# Editing an antibody against an acylphosphatase

The target is an acylphosphatase from an unclassified Minwuia: MTSEPSDLSALHVVFHGRVQGVWFRGFTCRNAAELGVTGWVRNRLDGTVEAQMVGEGRQINELLRRCRKGPPAAKVEQAIGQPGPLPDPLPTGFRQRDTI

The starting antibody Fv, numbered sequentially along each chain: VH: QVQLQQSGAELVRAGSSVKMSCKASGYNFNRGSMNWVKQRPGQGLEWIGYIFVYVGKISYNEKFKGKTTLTVDRSSSTAYMQLRSLTSEDAAVYFCARTVLIFGDDDVIYDPSWGQGTTLTVSS VL: DIQMTQTTSSLSASLGDRVTISCRASQDIGNGLNWYQQKPDGTVKLLIYYTDVLGSGVPSRFSGSGSGTDYSLTISNLEHEDIATYFCQQYRYLPATFGGGTKLEIK

This is the structural model for those sequences.
Amino acid sequence: MTSEPSDLSALHVVFHGRVQGVWFRGFTCRNAAELGVTGWVRNRLDGTVEAQMVGEGRQINELLRRCRKGPPAAKVEQAIGQPGPLPDPLPTGFRQRDTI
Amino acid sequence: QVQLQQSGAELVRAGSSVKMSCKASGYNFNRGSMNWVKQRPGQGLEWIGYIFVYVGKISYNEKFKGKTTLTVDRSSSTAYMQLRSLTSEDAAVYFCARTVLIFGDDDVIYDPSWGQGTTLTVSS
Amino acid sequence: DIQMTQTTSSLSASLGDRVTISCRASQDIGNGLNWYQQKPDGTVKLLIYYTDVLGSGVPSRFSGSGSGTDYSLTISNLEHEDIATYFCQQYRYLPATFGGGTKLEIK
């Protein structure tokens, strides 16, 4: 019998501001890997960055804190999230996806 | 002021379909989620699903996946719910409800607003 | 699905009273707990989110508490406008689920 860890959460988030062309996706992938957060990040054609984050609540919160500060050239004005179901299957890493 | 104006009461034959609307005003419709909730008399509240409008992601309560279709029209700031193959079990009041949840150090802004409800009656 | 239980289905109290409404989850939901008020005319309003954070424009006589599986809503200095049914809702896991409600009446 398997069960989900009680601390594991999933968050679907959109970052607004100067977040494209400033290494934001690379920054997010690097920090997610350091924190053990899995999922993905991608640019959107409207100028925003979209991510799916899976991890413990503290890890997700720290990733959000780092992303809100961002790399030097970025200016994150807002991060809007929707808590969601854990994805099935659970992701096994954090990677960039194609722009949409 | 945020307002969610739902379409009027419906009387619909068993076996047919119905599509309800929820028109939003007073906020940026594209920055939030629209939820739908069912309330049968004396039986409490059931969450049906949501659309995270900005990205177009839809998540359904599994119980409702074969019964419902959620859509939005961004140009009119209107969310829709279609119910199909109606039975007496579908007779209820249906609410739309907006949510916005912001994560970070600054603020968690959680400001849900509910529509007034749409009553659905199903006839044999 | 996570079952949310409100064991008290109705509650009668006097003006000025303090009442506590309980909600139990079938498993740990952390701080993923909301409270809603449904007035007799059917309108629904958020009272509390994240277990204990007041919603916008909600009077401070409302408060929430709890953790793990046990949660409560406290209403101090009961007023006529507090006549309503109160629902808890967990949103930590999908599907989001609601308690059965506690109807508050003022005698």
């Amino acid at each position: 019998m398997t069960s989900e860890p009680s601390d594991l959460s999933a968050l679907h988030v959109v970052f607004h501001g100067r977040v494209q062309g400033v290494w934001f996706r690379g920054f997010t992938c690097r920090n997610a890997a350091e924190l053990g957060v899995t999922g993905w990040v991608r640019n959107r054609l409207d100028g925003t960055v979209e991510a799916q984050m899976v991890g413990e609540g503290r890890q997700i919160n720290e990733l959000l804190r780092r992303c809100r500060k961002g790399p030097p050239a970025a200016k994150v004005e807002q991060a809007i999230g929707q808590p969601g179901p854990l994805p099935d299957p659970l992701p096994t890493g954090f990677r960039q996806r194609d722009t949409i | 002021q945020v307002q969610l104006q739902q379409s009027g009461a419906e009387l619909v034959r068993a076996g047919s379909s119905v599509k309800m609307s929820c028109k939003a005003s007073g906020y940026n419709f594209n920055r939030g989620s629209m939820n739908w909730v069912k309330q049968r008399p004396g039986q409490g509240l059931e969450w049906i699903g949501y659309i995270f409008v900005y990205v177009g992601k839809i998540s359904y309560n599994e119980k409702f996946k074969g019964k419902t279709t959620l859509t939005v029209d961004r140009s009119s700031s209107t969310a829709y719910m279609q119910l199909r193959s109606l039975t007496s079990e579908d007779a209820a009041v249906y609410f739309c409800a907006r949510t916005v949840l912001i994560f970070g150090d600054d603020d968690v802004i959680y400001d849900p607003s509910w529509g007034q409800g749409t009553t659905l009656t199903v006839s044999s | 699905d996570i079952q949310m239980t409100q064991t008290t289905s109705s509650l009668s109290a006097s003006l000025g009273d303090r009442v506590t409404i309980s909600c139990r989850a079938s498993q740990d939901i952390g701080n993923g707990l909301n409270w809603y008020q449904q007035k007799p005319d059917g309108t629904v309003k958020l009272l509390i989110y994240y277990t204990d954070v007041l919603g916008s424009g909600v009077p401070s006589r409302f408060s929430g508490s709890g953790s793990g599986t046990d949660y409560s809503l406290t209403i101090s200095n009961l007023e006529h406008e507090d006549i309503a049914t109160y629902f808890c809702q967990q949103y930590r896991y999908l599907p989001a689920t609601f308690g059965g409600g506690t109807k508050l009446e003022i005698k």

Every structure and effect on binding described here is computed, not measured.

## The heavy-chain loops

What happens when H:R31H, H:Y54E and H:F103L are made together? (H: and L: mark the antibody's heavy and light chains, and unprefixed residues are the target's.) H:R31 lies against H16 and I80 and hydrogen-bonds to Q78. H:Y54 covers V14, H16 and T48 and bonds to D46, while H:F103 rests on L64.

The predicted effect is strongly positive, and this becomes the parent sequence for the next edits. H:H31 keeps only I80. H:E54 keeps V14 and hydrogen-bonds to H16, though it sits near the like-charged D46. H:L103 adds packing and a backbone hydrogen bond with A79. Smaller side chains may let the loops settle closer, but no single edit can take the credit.

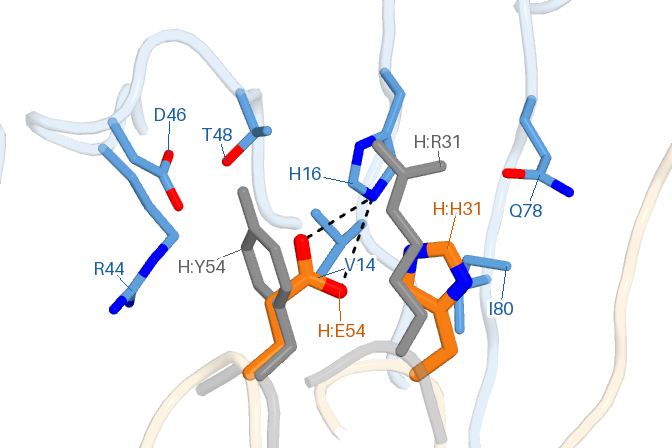
H:Y54E and H:R31H near V14, H16, D46 and I80, with old side chains gray, new ones orange and target residues blue. Each close-up shows one of several predicted models, with close polar atoms joined by dashes; the text counts only contacts that most of the models share.

How do H:G32N, H:D105N and H:Y110W fare? H:G32 grazes I80, H:D105 holds R68 by a salt bridge and a backbone hydrogen bond, and H:Y110 leans on P83. The trio is predicted to weaken binding greatly. No reliable pose emerges, so the contacts cannot say why.

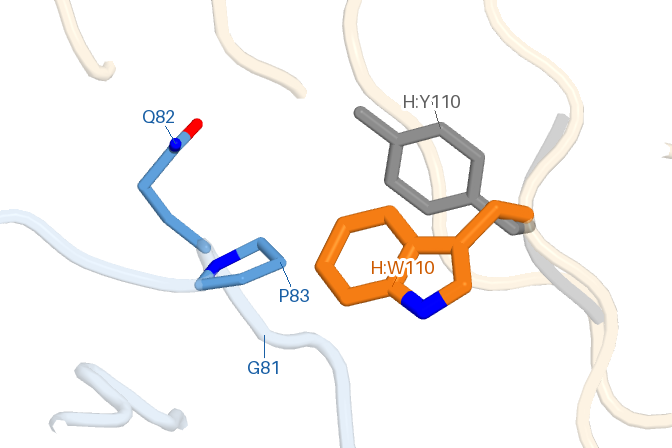
H:Y110W beside G81, Q82 and P83, with the variant laid onto the parent's pose.

## The two CDR3 loops

What about H:T99E, H:G104K and L:R92N? H:T99 hydrogen-bonds to Q82 and H:G104 to R68. L:R92 pairs with E4 and bonds to the backbones of P5, L8 and L86. Predicted binding is essentially unchanged, and the parent sequence stays. The first two positions lose their bonds, but L:N92 retains L8 and L86, and new contacts with P5, N61 and R68 may offset the losses.

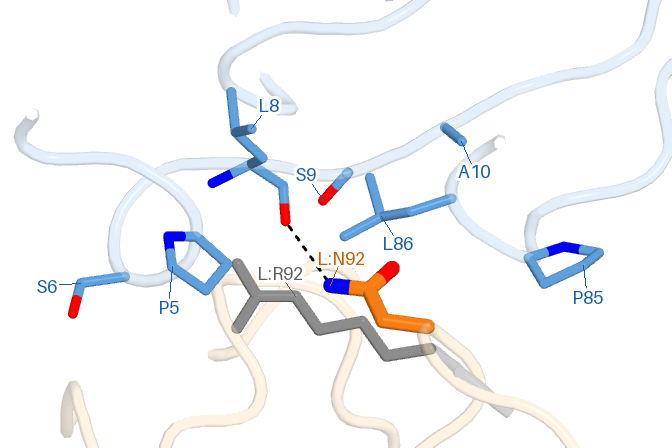
L:R92N among P5, S6, L8 and L86.

What do the aromatic edits H:I102F and H:D105Y bring? H:I102 sits against I80, and H:D105 pairs with R68. The predicted effect is strongly negative. H:F102 still meets I80 and H:Y105 lies on R68 and K69, but the hydrogen bonds from H:G104 and position H:105 to R68 disappear, as does the salt bridge. The rings may be too bulky for this loop.

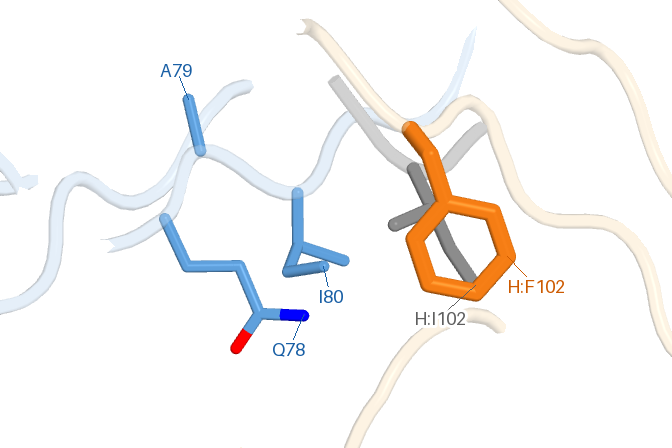
H:I102F next to Q78, A79 and I80.

How does L:Y93V do alone? The tyrosine hydrogen-bonds to E4 and lies against L86. This edit is predicted to weaken binding. Valine makes no lasting contact, probably because it is too short, and the contacts of H:Y110 with P83 and L:R92 with E4 also go.

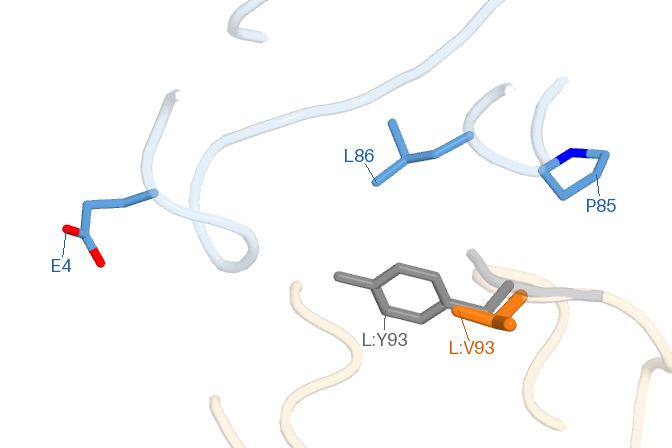
L:Y93V with E4, P85 and L86.

## Around H16, R68 and P83

What follows from H:H31Y, H:E54W and L:G30T? H:H31 touches I80, H:E54 meets V14 and H16, and L:G30 brushes S6. Together they are predicted to weaken binding sharply. The new rings cover more, with H:Y31 reaching H16 and Q78 and H:W54 reaching D46 and T48, while L:T30 finds no steady partner. Yet H:I102 leaves I80 and H:D105 loses its backbone bond to R68. Bulk here may unseat CDR-H3.

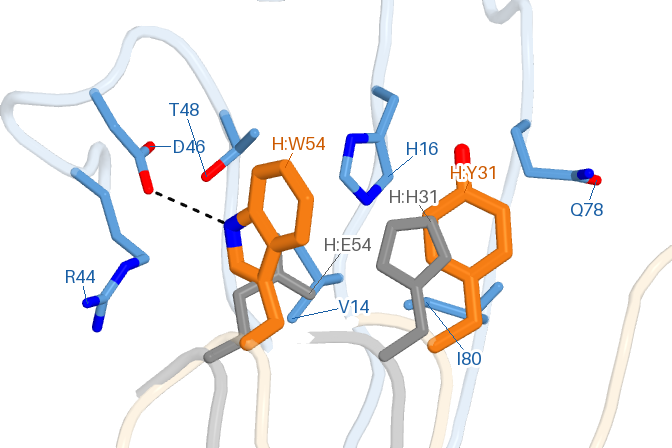
H:E54W and H:H31Y near V14, H16, D46, Q78 and I80.

Where do H:M34I and H:D105G lead? H:M34 has no steady target contact, whereas H:D105 has both its links to R68. The predicted effect is positive, and both edits enter the parent sequence. H:I34 stays off the target, and H:G105 keeps the backbone bond without the salt bridge, which is evidently dispensable in this pair. Glycine may ease the loop's turn, or isoleucine may improve the antibody's internal packing.

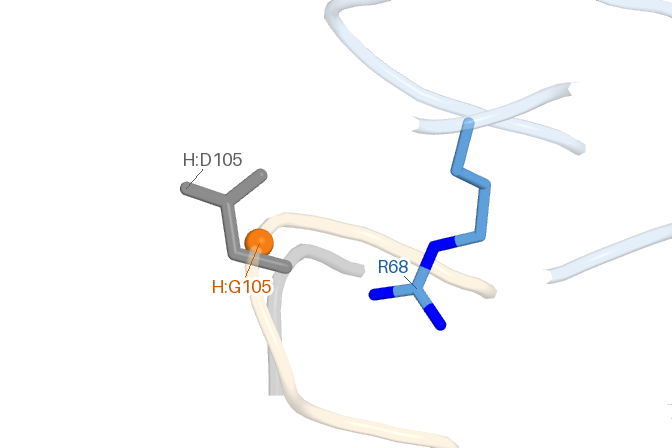
H:D105G beside R68.

What does H:Y110K do to a position that rests on P83? Its predicted effect is negative. Lysine has no stable contact, and H:G105 loses R68. Aromatic rings stack well on proline, and a flexible, charged chain is probably a poor substitute.

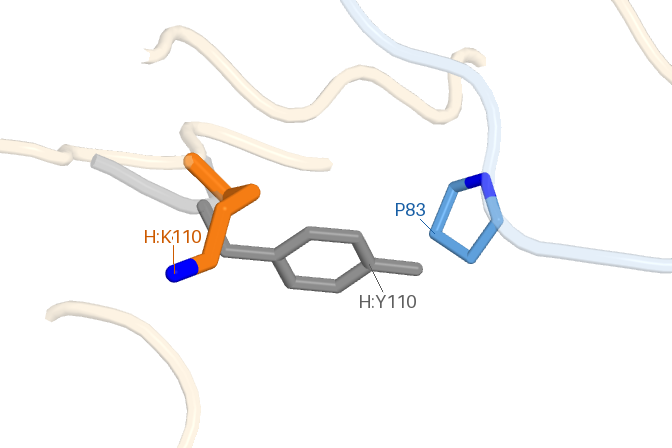
H:Y110K beside P83.

How does the interface take H:G32F, H:S33L and H:E54L? H:G32 skims I80, H:S33 hydrogen-bonds to Q82, and H:E54 touches V14 and bonds to H16. The predicted effect is heavily negative, with no trustworthy pose. Crowding and the removal of two hydrogen-bonding groups are plausible causes, though neither can be confirmed.

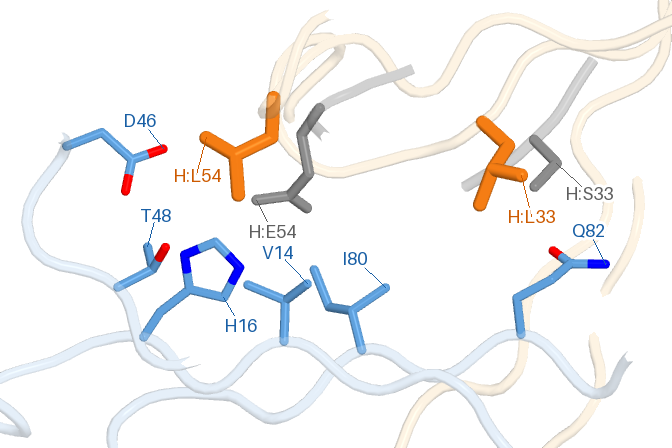
H:E54L and H:S33L with V14, H16, D46, I80 and Q82.

And H:V100I, L:Y91F and L:Y93D? H:V100 lightly touches I80 and G81, L:Y91 lies on P83, and L:Y93 on L86. The set is predicted to weaken binding. H:I100 and L:D93 lack steady contacts, L:F91 only grazes P83, and H:Y110 and L:Y50 lose that proline. As with valine, replacing L:Y93 costs the L86 contact, which may explain part of the decline.

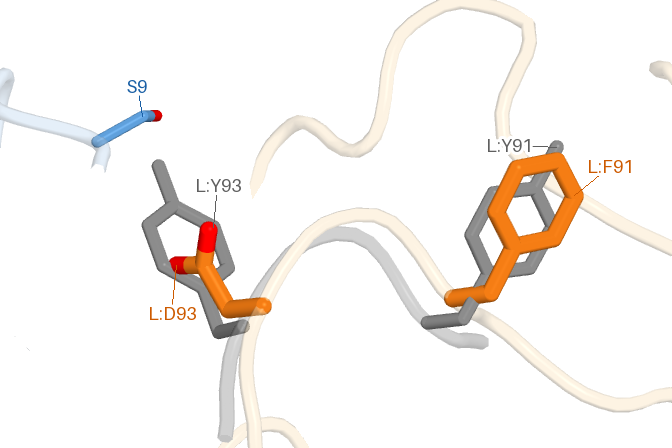
L:Y91F and L:Y93D with S9, the parent laid onto the variant's pose.

## Near S9, H12 and Q82

What comes of L:G32N, at a glycine with no steady target contact? It is predicted to strengthen binding and joins the parent sequence. The asparagine hydrogen-bonds to S9 and the backbone of L8, likely because its short amide can both donate and accept such bonds. Across the interface, H:F52 gains V14 and I80 and H:K57 gains H12, although L:Y50 leaves P83.

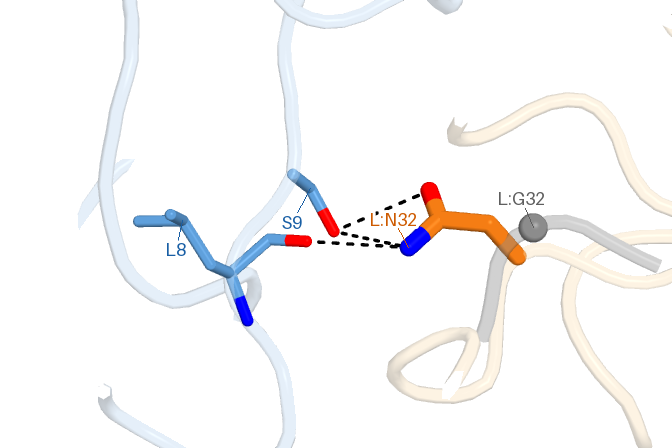
L:G32N beside L8 and S9.

How do H:K57R and L:Y91K compare with the parent sequence? H:K57 lies against H12, and L:Y91 against P83. The predicted effect is large and negative. H:R57 loses H12, L:K91 merely brushes G84 and P85, and H:F52 slips off V14 and I80. Taking another ring away from P83 may contribute.

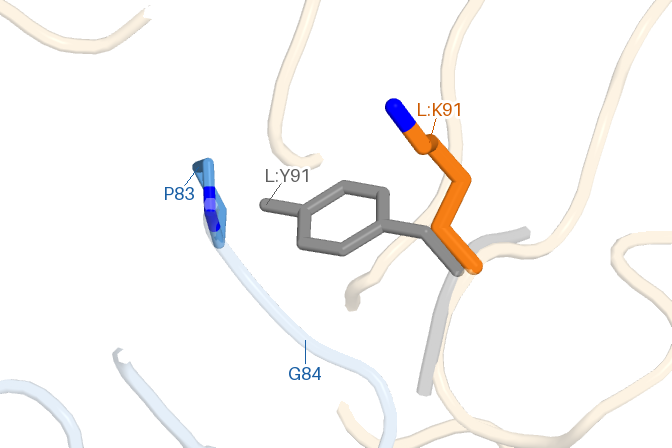
L:Y91K near P83 and G84.

What about H:G32Q, H:S33V and H:E54V, where the old residues graze I80, bond to Q82 and bond to H16, respectively? They are predicted to weaken binding. H:Q32 still only skims I80, and the valines touch Q82 and V14 without hydrogen bonds. H:T99 also lets go of Q82. These polar partners seem to need more than nonpolar contact.

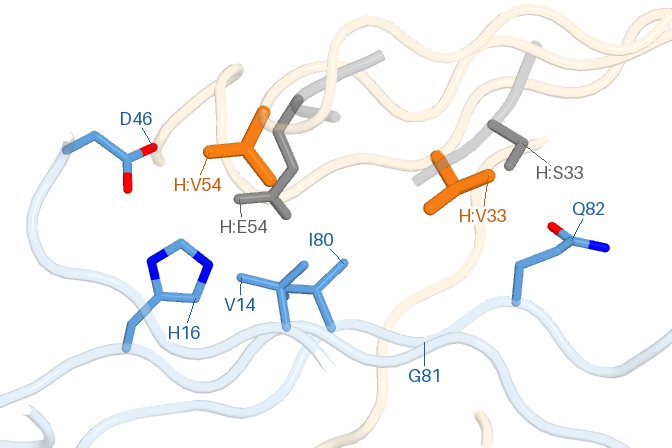
H:E54V and H:S33V with V14, H16, D46, I80 and Q82.

What results from H:T99L, H:D107N and L:G30I? H:T99 bonds to Q82, H:D107 brushes R68, and L:G30 lies lightly by S6, D7 and S9. The predicted effect is strongly negative. The pose shifts, H:L99 hardly meets Q82, and the other two make no lasting contact. H:L103 loses its packing on A79, and L:N32 its bond to L8. Since H:T99E gave up the Q82 bond without a net penalty, crowding at L:30 is a possible explanation.

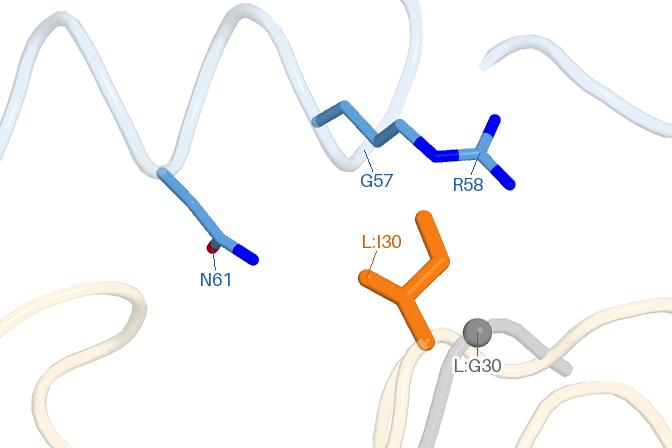
L:G30I near G57, R58 and N61, the parent laid onto the variant's pose.

How do H:F52Y and H:V55A fare? H:F52 nestles among H12, V14, I80 and Q82, while H:V55 rests on R44 and E50. The pair is predicted to weaken binding substantially. H:Y52 gains a hydrogen bond to H12 but loses V14 and I80, and H:A55 scarcely reaches R44. One new bond apparently cannot repay the lost packing.

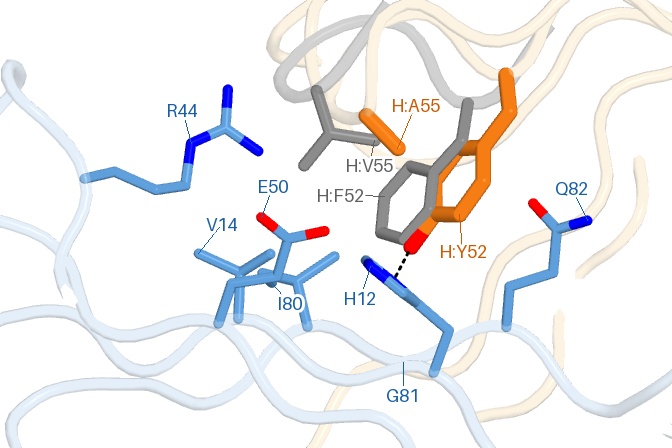
H:F52Y and H:V55A among H12, V14, R44, E50, I80 and Q82.

## CDR-H3 along A79 to P83

What do H:L103I and H:D106E change? H:L103 contacts L64 and A79, pairing with the latter's backbone, and H:D106 grazes R68. The predicted effect is neutral, so the parent sequence stands. Isoleucine preserves leucine's contacts and adds R68, while H:E106 has no steady partner. Either branched side chain seems to fit.

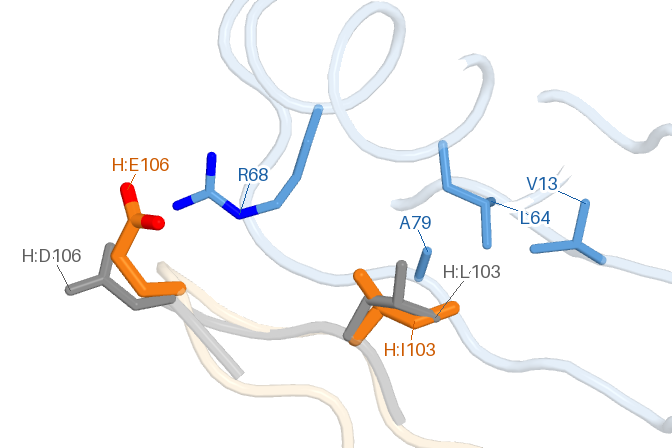
H:L103I and H:D106E with V13, L64, R68 and A79.

What happens with H:S33Q, H:L101K and H:D106W? H:S33 bonds to Q82 and H:D106 brushes R68. H:L101 sits against L11, G81 and P83, with a backbone bond to G81. The predicted effect is severely negative, and no dependable pose is found. A charge in leucine's nonpolar site could be costly, but the cause is unresolved.

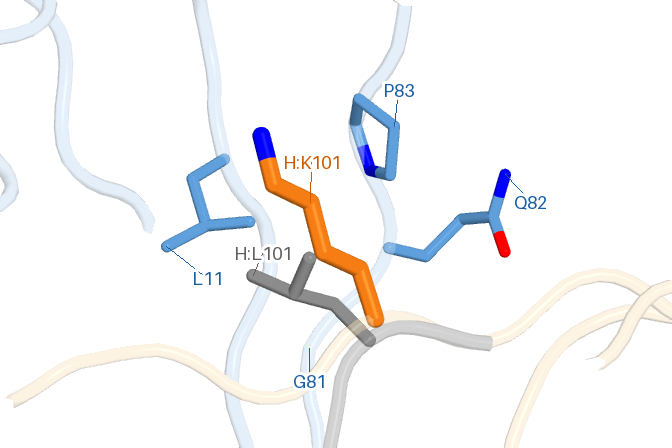
H:L101K among L11, G81, Q82 and P83.

## The whole interface

The best design carries H:R31H, H:M34I, H:Y54E, H:F103L, H:D105G and L:G32N. It has a confidently modelled interface and is predicted to bind far more strongly than the start.

Its sequence: VH: QVQLQQSGAELVRAGSSVKMSCKASGYNFNHGSINWVKQRPGQGLEWIGYIFVEVGKISYNEKFKGKTTLTVDRSSSTAYMQLRSLTSEDAAVYFCARTVLILGGDDVIYDPSWGQGTTLTVSS VL: DIQMTQTTSSLSASLGDRVTISCRASQDIGNNLNWYQQKPDGTVKLLIYYTDVLGSGVPSRFSGSGSGTDYSLTISNLEHEDIATYFCQQYRYLPATFGGGTKLEIK

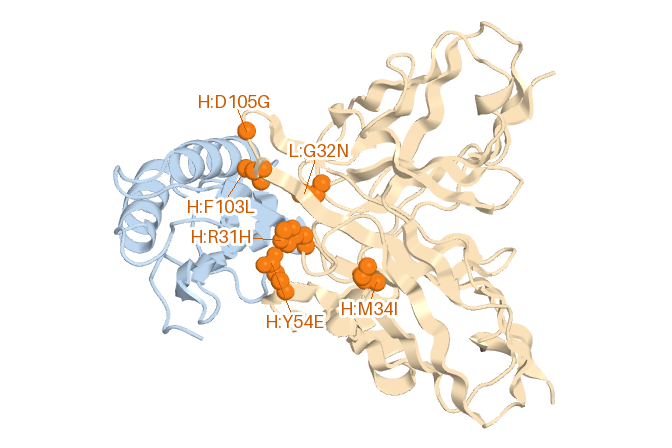
The final complex, with the target pale blue, the binder pale orange and side chains that differ from the start as orange spheres.

What, then, does this target want? The predictions favor branched nonpolar residues at H:101 to H:103, lying along A79 to P83 and pairing with the backbone at A79 and G81. They favor phenylalanine at H:52 over V14 and I80, valine at H:55, and tyrosines at H:110 and L:91 against P83 and at L:93 against L86. The preferred polar contacts are H:S33 with Q82, H:E54 with H16, and L:N32 with L8 and S9, while R68 can be held by the backbone of H:G105.

The predictions disfavor lysine in place of the rings on P83 and a short side chain at L:93. Added bulk at H:32, H:33 and L:30, and large rings at H:54, H:102 and H:105, also look best avoided, although these were tested only in combination with other edits.